Target, a bacterial DUF5615 domain-containing protein: MRFKTDENLHPELAEFLRENGHDALTVWDQGLRGRADSDLAAACRSERRAMVTLDVGFADIRTYTPKQFAGLVVLRVTNQSRQSILPVAAQILNLLKSEPLIGQLWVVEDSNVRVREG

Starting binder, a nanobody (VHH) of 122 residues: DVQLVESGGGLVQAGGSLRLSCAASGFTVRDYVMYWGRQAPGKGREWVSGITPDDGIEAYASSVKGRFTISRDNAKNTLYLQMNNLKPEDTALYYCARQTYGYRGDRPSYYWGQGTQVTVSS

Computed backbone of the complex, before any changes:
């Protein structure tokens, strides 16, 4: 799949996705650092990339309607270090083997994934 | 009533092509995320493809990417799956689905049809 990772995520998340055969870009790779949330959402829609973010504001389905996206992945993790983030990334990739992300909101916690719709 | 009726399945030789149709009633296909899924004998259901409203974004399972194309004709309220370069492992019951926008625990729930059988012979 094609992903865009938020500026606040450890760069190794995007690297992990690439190592597993996905097309992943960070907002740093594209000079989008520090842009408004609406600009990031628009970039994800126009580039047809699923968003991966720590910003729980993207879980507000009234503002960011999941059906308009290739996917929305909001991480609700207690620790943002690479040691903690990589197991979460592996959890996302494992779920992708059996579940569609397109048009859905995935809320990923340390030990489970919750799927939300619009 | 929401109804989804799949058609276009059949027996085809490996390397061949088929086009599946999903005629929808009770809702406007353009306004929903629509999916194709399949289920092979003795296996679990797997997703194949999806398309967002207004033909914005398409997605494909890695096993079919580059061979299958999802599309819709909004005037006919119909979803399509063009399947090219078919392989024996593509043999399955194919069905279209729409999200209900409800929840079933932590997972979305779907409307889906009875499906159309695709059999690919070697």
């Amino acid at each position: 799949m094609r992903f865009k990772t938020d500026e606040n995520l450890h760069p190794e998340l995007a690297e992990f996705l690439r190592e597993n055969g996905h097309d992943a870009l960070t907002v740093w790779d594209q000079g989008l650092r520090g842009r408004a949330d609406s600009d990031l959402a628009a970039a994800c829609r126009s580039e047809r990339r699923a968003m991966v973010t720590l910003d729980v504001g993207f879980a507000d389905i009234r503002t960011y309607t999941p059906k308009q996206f290739a996917g929305l992945v909001v991480l609700r993790v207690t620790n943002q270090s690479r040691q903690s983030i990589l197991p979460v990334a592996a959890q996302i990739l494992n779920l992708l083997k059996s579940e569609p992300l397109i048009g859905q909101l995935w809320v990923v916690e340390d030990s489970n994934v919750r799927v939300r719709e619009g | 009533d929401v109804q989804l009726v799949e058609s276009g399945g059949g027996l085809v030789q490996a390397g061949g092509s088929l086009r599946l149709s999903c005629a929808a009633s009770g809702f406007t296909v353009r306004d929903y995320v629509m999916y194709w899924g399949r289920q092979a004998p003795g296996k679990g259901r797997e997703w194949v493809s999806g398309i967002t409203p207004d033909d914005g974004i398409e997605a494909y399972a890695s096993s079919v990417k580059g061979r299958f194309t999802i599309s819709r004709d909004n005037a006919k309220n119909t979803l399509y799956l063009q399947m090219n370069n078919l392989k024996p492992e593509d043999t399955a019951l194919y069905y279209c689905a729409r999200q209900t926008y409800g929840y079933r625990g932590d997972r979305p729930s779907y409307y889906w049809g009875q499906g159309t059988q695709v059999t690919v012979s070697s």

The site spanned the target's Arg48, Lys67 to Ala70, Glu99 to Gln104, and the end of a strand near the C terminus, around Val115 to Glu117. In the starting model, the binder's CDR1, CDR2 and framework Trp47 gathered around target Lys67, Pro100 and Ile102, while CDR3 faced target Gln104 and the C-terminal segment. Residues are numbered sequentially along each chain, without an antibody numbering scheme. All structures and binding effects were predicted by a model, and experiments might show something different.

The first mutant had phenylalanine in place of Tyr101 in the binder's CDR3, and predicted binding was essentially unchanged. Tyrosine had rested against target Glu117, whereas phenylalanine lay against the neighbouring Gly118. The two side chains differ only by a hydroxyl, which apparently contributed little. The starting design remained the current lead.

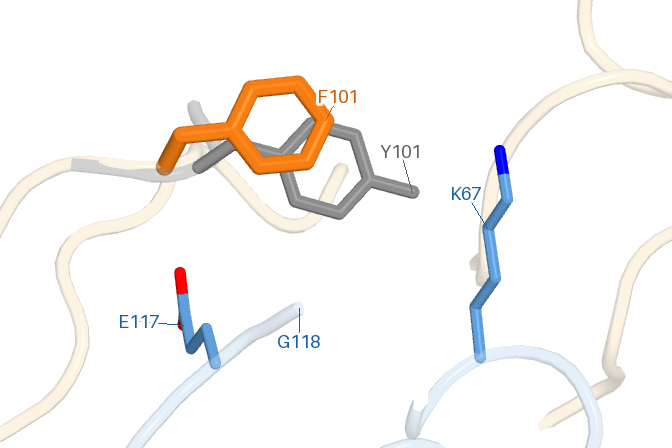
Phenylalanine (orange) in place of binder Tyr101 (gray), with target Lys67, Glu117 and Gly118 in blue. Here and below, any dashes link polar atoms that lie close in one sampled model; the description keeps to bonds found in a majority of the models.

Serine in place of Asp54 in CDR2 improved predicted binding. Neither residue made a lasting contact with the target, although the binder's Arg107, over in CDR3, gained a hydrogen bond to the backbone of target Val113. Removing a negative charge may have altered how the binder sat, but the local contacts did not explain the result. This mutant became the current lead.

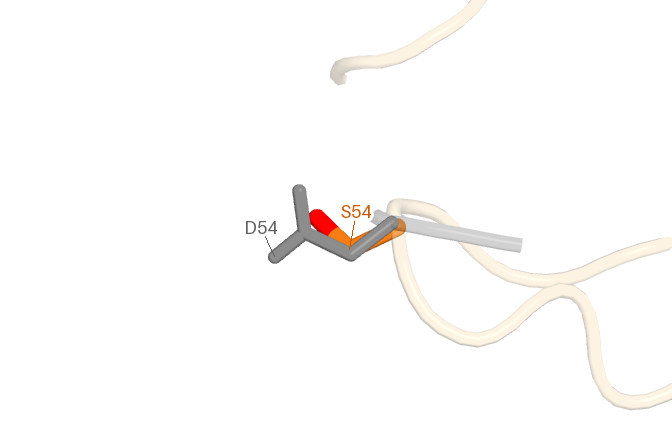
Serine in place of binder Asp54, with no target residue near enough to be drawn.

With tryptophan in place of Ser109 in CDR3, predicted binding was greatly reduced. Serine had only grazed target Glu117, and the mutant could not be placed on the target with confidence, so its contacts were unknown. Possibly the large indole ring did not fit at this point in the loop. Ser109 was retained.

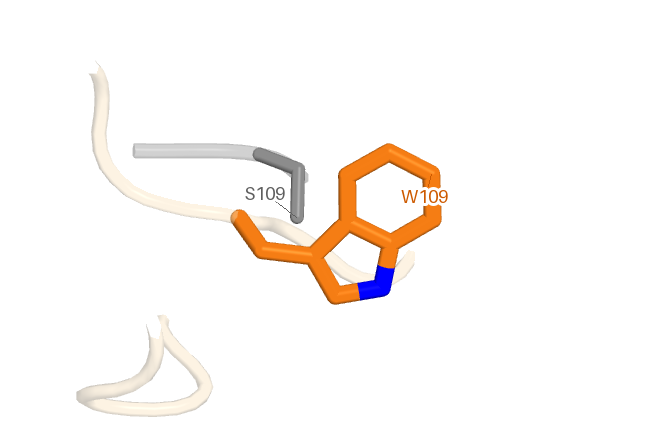
Tryptophan in place of binder Ser109, with no target residue within drawing range.

Glycine in place of Glu58 in CDR2 was expected to reduce affinity. Glutamate had brushed target Ile102, and glycine had similarly faint contact with target Arg48 and Ile102. Binder Trp47 moved its hydrogen bond from the backbone of target Leu96 to that of Ser98, and binder Asp55 gained a salt bridge to target Arg45. However, binder Ile57 and Tyr101 lost contact with target Phe69 and Gly118, respectively. A more flexible backbone may have unsettled the adjacent Ile57, and the mutation was dropped.

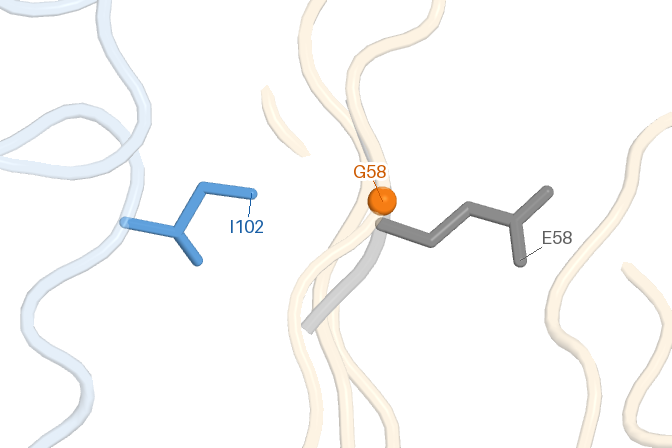
Glycine in place of binder Glu58, beside target Ile102.

Predicted binding was reduced with alanine in place of Gln99 in CDR3. In the current lead, glutamine lay against target Glu117 and hydrogen-bonded to it, whereas alanine's methyl group could keep only the contact. Further along the loop, Asp106 lost its backbone hydrogen bond with target Val115, and binder Arg107 let go of target Leu95 and Val113. The polar link at position 99 may therefore have helped position the rest of CDR3. Alanine was not kept.

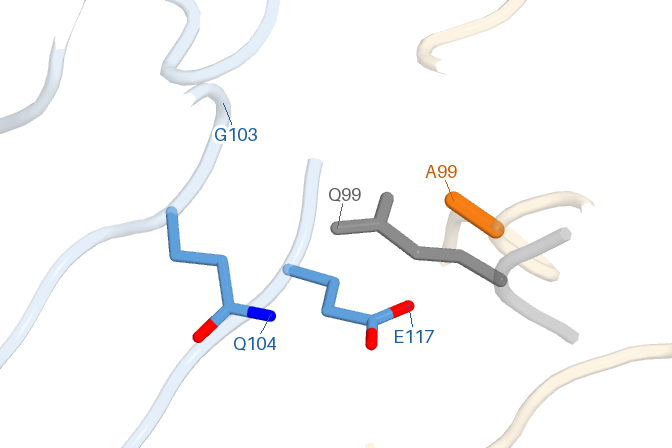
Alanine in place of binder Gln99, with target Gly103, Gln104 and Glu117.

Proline in place of the same Gln99 sharply reduced predicted binding. It kept no stable contact with the target, giving up Glu117 altogether. Binder Tyr103 also came away from target Arg116, and binder Arg107 from target Leu95 and Val113. Proline cannot donate a hydrogen bond and restricts the backbone, which could explain why it cost more than alanine. The current lead stood.

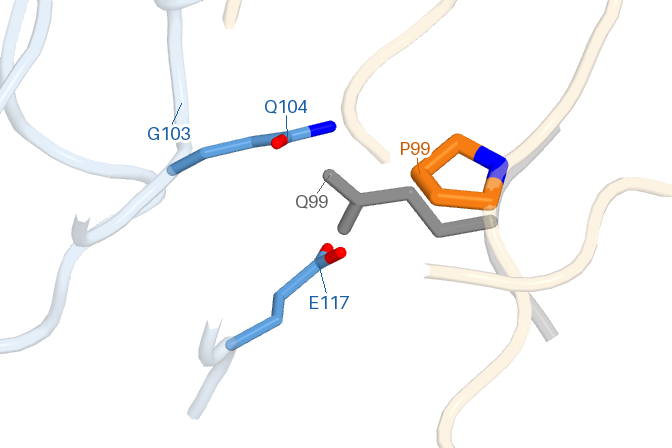
Proline in place of binder Gln99, with target Gly103, Gln104 and Glu117.

Leucine in place of Arg107 in CDR3 left predicted binding about the same. Arginine had leaned on target Leu95 and hydrogen-bonded to the backbone of target Val113. Leucine instead settled against target Glu99, while binder Tyr101 lost contact with target Gly118. The arginine's hydrogen bond thus seemed dispensable, at least when another sizeable side chain found a contact nearby. The mutation was not carried forward.

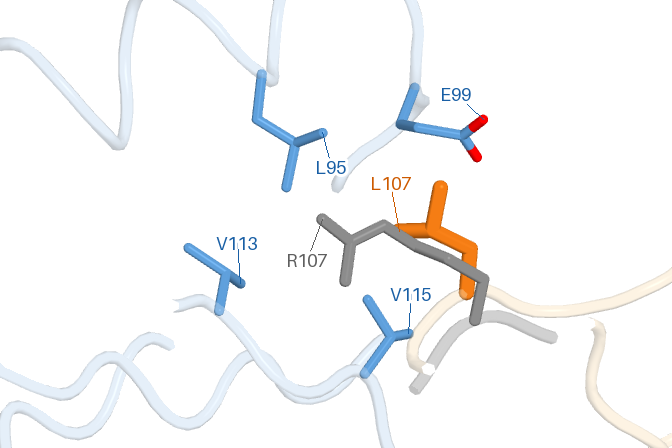
Leucine in place of binder Arg107, among target Leu95, Glu99, Val113 and Val115.

Isoleucine in place of Tyr35 in CDR1 was expected to reduce affinity substantially. The tyrosine had covered target Pro100 and Ile102 and hydrogen-bonded to the Ile102 backbone, whereas isoleucine scarcely reached Ile102. Binder Val33, Gln99 and Tyr103 each lost a contact too, and gains such as a salt bridge from binder Arg107 to target Glu99 did not compensate. Tyrosine probably suited this patch because it offered a broad ring to the nonpolar side chains and a hydroxyl to the backbone. It stayed in the current lead.

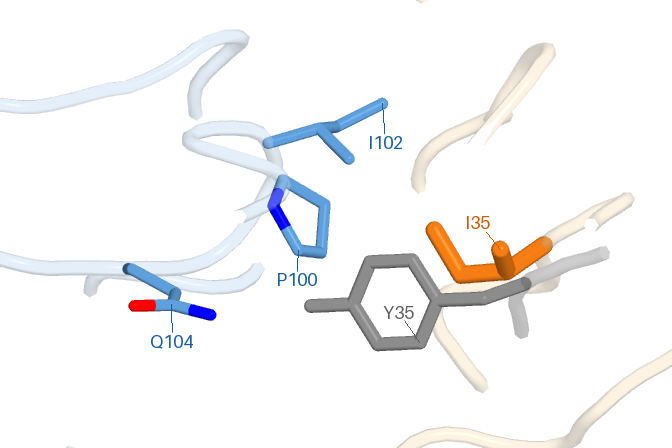
Isoleucine in place of binder Tyr35, facing target Pro100, Ile102 and Gln104.

A mutant with serine in place of Asp106 in CDR3 had reduced predicted binding. Aspartate had hydrogen-bonded to target Asn112, lain alongside Arg114 and paired backbone to backbone with Val115. Serine kept only a glancing contact with target Val115. Binder Arg107 traded target Leu95 and Val113 for a salt bridge to target Glu99, and the backbone of binder Thr100 gained a hydrogen bond to target Glu117. The carboxylate, a good acceptor placed near a positive arginine, plausibly held the loop along the target strand. Asp106 was kept.

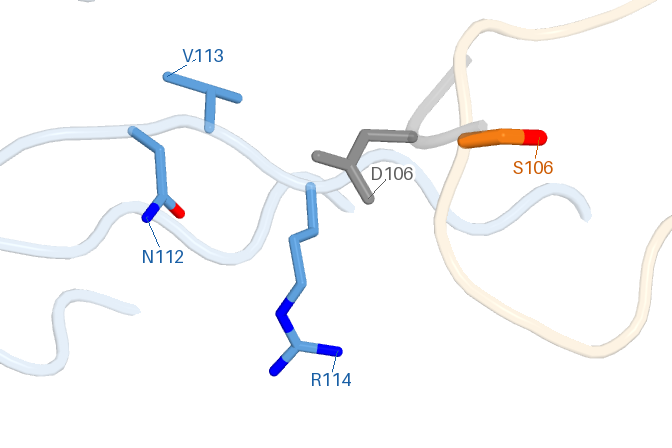
Serine in place of binder Asp106, with target Asn112, Val113 and Arg114.

Valine in place of Gly56 in CDR2 lowered predicted affinity. Glycine had only light contact with target Arg48 in the current lead, and the valine's backbone formed a hydrogen bond to that residue, so the contacts did not account for the loss. The loop may have preferred a backbone shape that glycine adopts easily and a branched residue does not. The mutant was set aside.

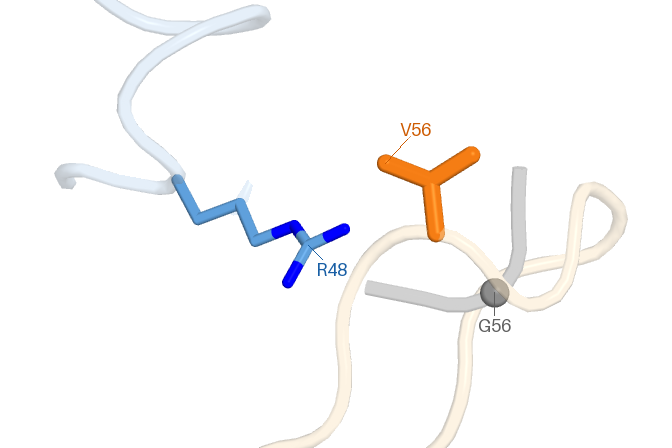
Valine in place of binder Gly56, next to target Arg48.

With tyrosine in place of Asp55, also in CDR2, predicted binding was reduced. Aspartate had sat at the fringe of target Arg48, while tyrosine rested on target Gln68, and binder Trp47 lost its hydrogen bond to the backbone of target Leu96. A negative charge near target Arg45 and Arg48 may have been worth more than the new ring contact. The current lead kept Asp55.

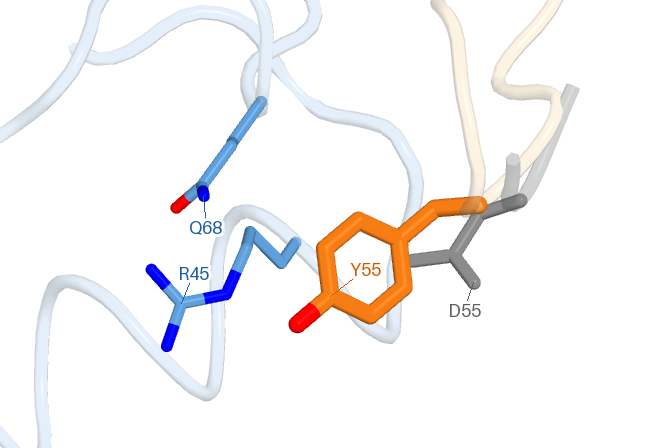
Tyrosine in place of binder Asp55, with target Arg45 and Gln68.

Threonine in place of Gln99 in CDR3 was expected to enhance affinity. Like glutamine, it both touched and hydrogen-bonded to target Glu117, so the contacts alone did not distinguish them. One possible reason was that a shorter, less flexible side chain gave up less freedom in making the same bond. This mutant, carrying Ser54 and Thr99, became the current lead.

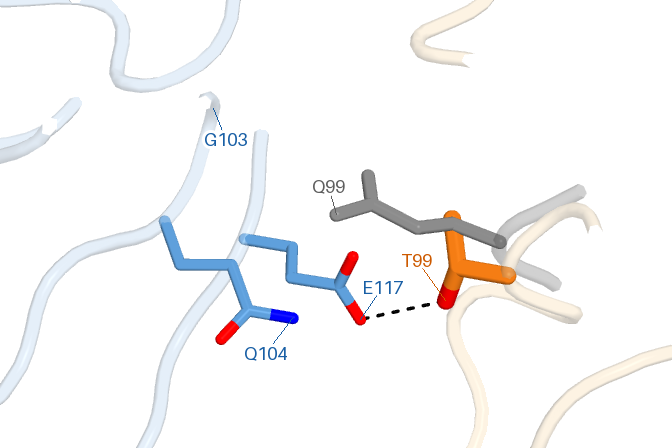
Threonine in place of binder Gln99, with target Gly103, Gln104 and Glu117.

Predicted binding fell steeply with tyrosine in place of the binder's new Thr99. Tyrosine still touched target Glu117 but no longer hydrogen-bonded to it, and instead lay against and bonded to target Gln104. Binder Tyr35, Ile57 and Tyr103 gained interactions, but binder Asp106 lost target Asn112 and Arg114, and binder Thr52 lost target Lys67. The bulky ring seemed to have shifted CDR3 from its favored position. Thr99 was retained.

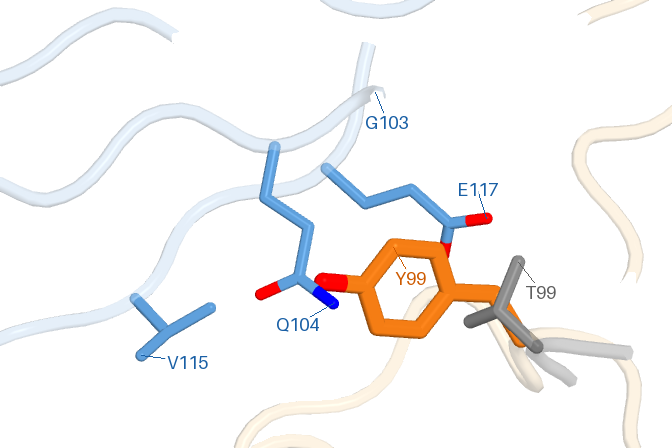
Tyrosine in place of binder Thr99, with target Gly103, Gln104, Val115 and Glu117.

Leucine in place of binder Thr99 also brought a large reduction in predicted binding. It contacted target Gln104 and Glu117, but its side chain could not replace threonine's hydrogen bond. Binder Tyr101 lost contact with target Glu117, and binder Tyr103 and Asp106 lost their hydrogen bonds to target Glu117 and Asn112, respectively. New interactions from binder Tyr35 and Tyr103 did not make up the difference, and leucine was rejected. Every residue tried here that lacked the bond to target Glu117 fared worse, suggesting that this bond mattered more than filling space.

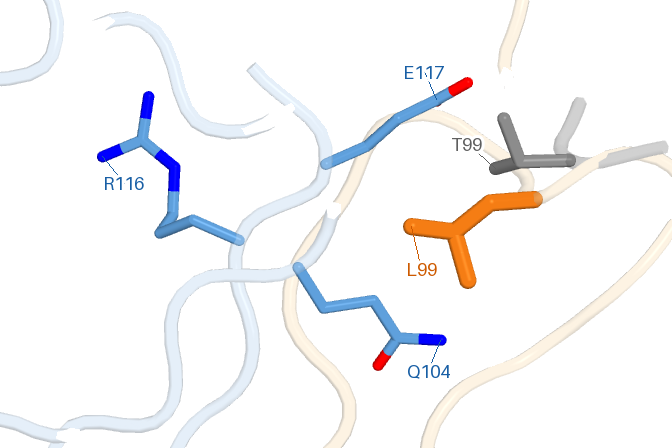
Leucine in place of binder Thr99, with target Gln104, Arg116 and Glu117.

Glycine in place of Tyr101 in CDR3 improved predicted binding. The tyrosine had lain against target Glu117, which glycine hardly reached. In exchange, binder Tyr35 gained a hydrogen bond to target Gln104, and binder Tyr103 and Arg107 gained contacts with target Glu117 and Val115, respectively. Since phenylalanine had made little difference in the starting design, removing the ring or freeing the backbone may have let other residues settle closer. This mutant became the current lead.

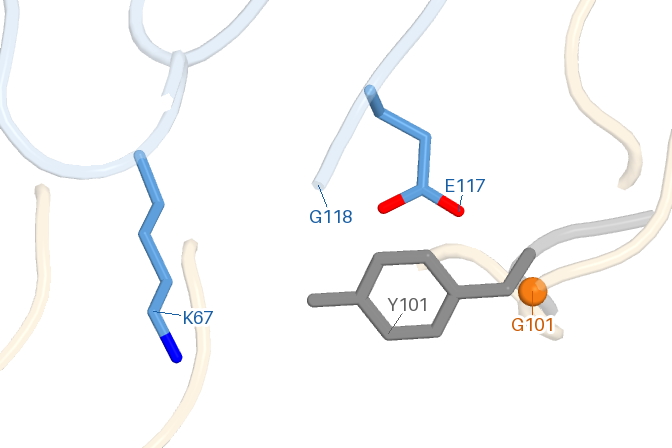
Glycine in place of binder Tyr101, with target Lys67, Glu117 and Gly118.

Asparagine in place of Tyr103 in CDR3 was expected to reduce affinity. Tyrosine had stretched across target Arg116 and Glu117 and hydrogen-bonded to the Glu117 backbone. Asparagine only skimmed target Val115 and Arg116, and binder Pro108 lost contact with target Glu117. Although polar, asparagine probably lacked the reach and flat surface of the ring. Tyr103 was kept.

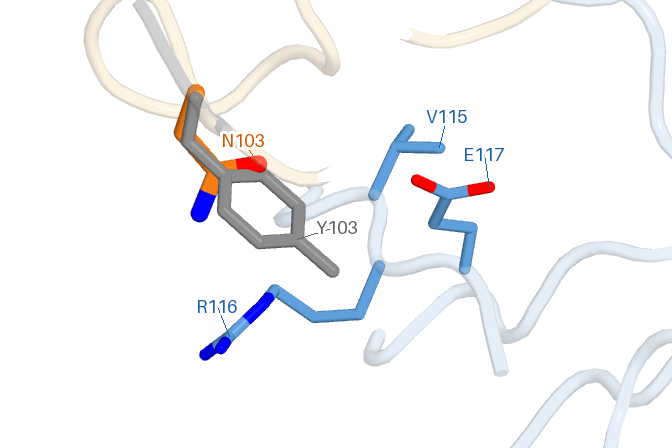
Asparagine in place of binder Tyr103, with target Val115, Arg116 and Glu117.

The best design overall had serine in place of Asp54, threonine in place of Gln99 and glycine in place of Tyr101. Its predicted binding was greatly improved over the start, and its interface was modelled with moderate confidence.

Final binder: DVQLVESGGGLVQAGGSLRLSCAASGFTVRDYVMYWGRQAPGKGREWVSGITPSDGIEAYASSVKGRFTISRDNAKNTLYLQMNNLKPEDTALYYCARTTGGYRGDRPSYYWGQGTQVTVSS

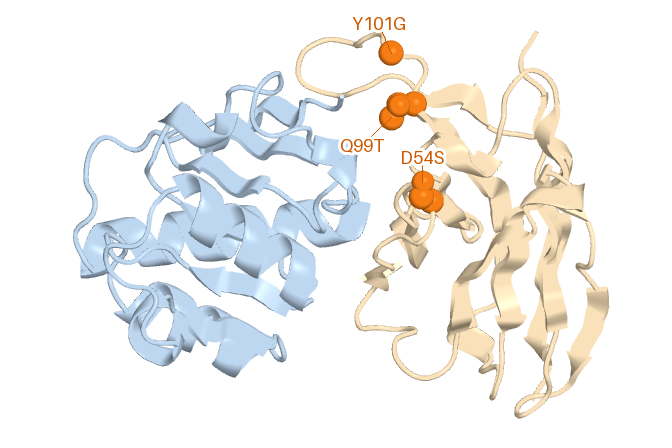
The whole final complex, with the target in pale blue, the binder in pale orange and the side chains that differ from the start as orange spheres.

For this target, the predictions favored a binder that engaged both the Pro100 and Ile102 patch and the segment from Asn112 to Glu117. At the patch, they favored a ring with a hydroxyl at binder position 35. Binder Val33, Trp47, Thr52, Pro53, Ile57, Ala59, Pro108 and Tyr110 supplied further contacts across the site but were never mutated. Along the segment, the preferred CDR3 had a small hydrogen-bond donor at 99 for target Glu117, tyrosine at 103 over target Arg116 and Glu117, and aspartate at 106 beside target Asn112 and Arg114. Binder position 107 accepted either arginine or leucine, while serine at 54 and glycine at 101 helped despite making little or no contact themselves.

The predictions argued against nonpolar or aromatic residues at binder position 99, the smaller replacements tried at 35, 103 and 106, and tryptophan at 109. In CDR2, they favored keeping Asp55, Gly56 and Glu58 over tyrosine, valine and glycine, respectively. A new contact often came with weaker predicted binding, so each mutation was best judged by what it did to the interface as a whole.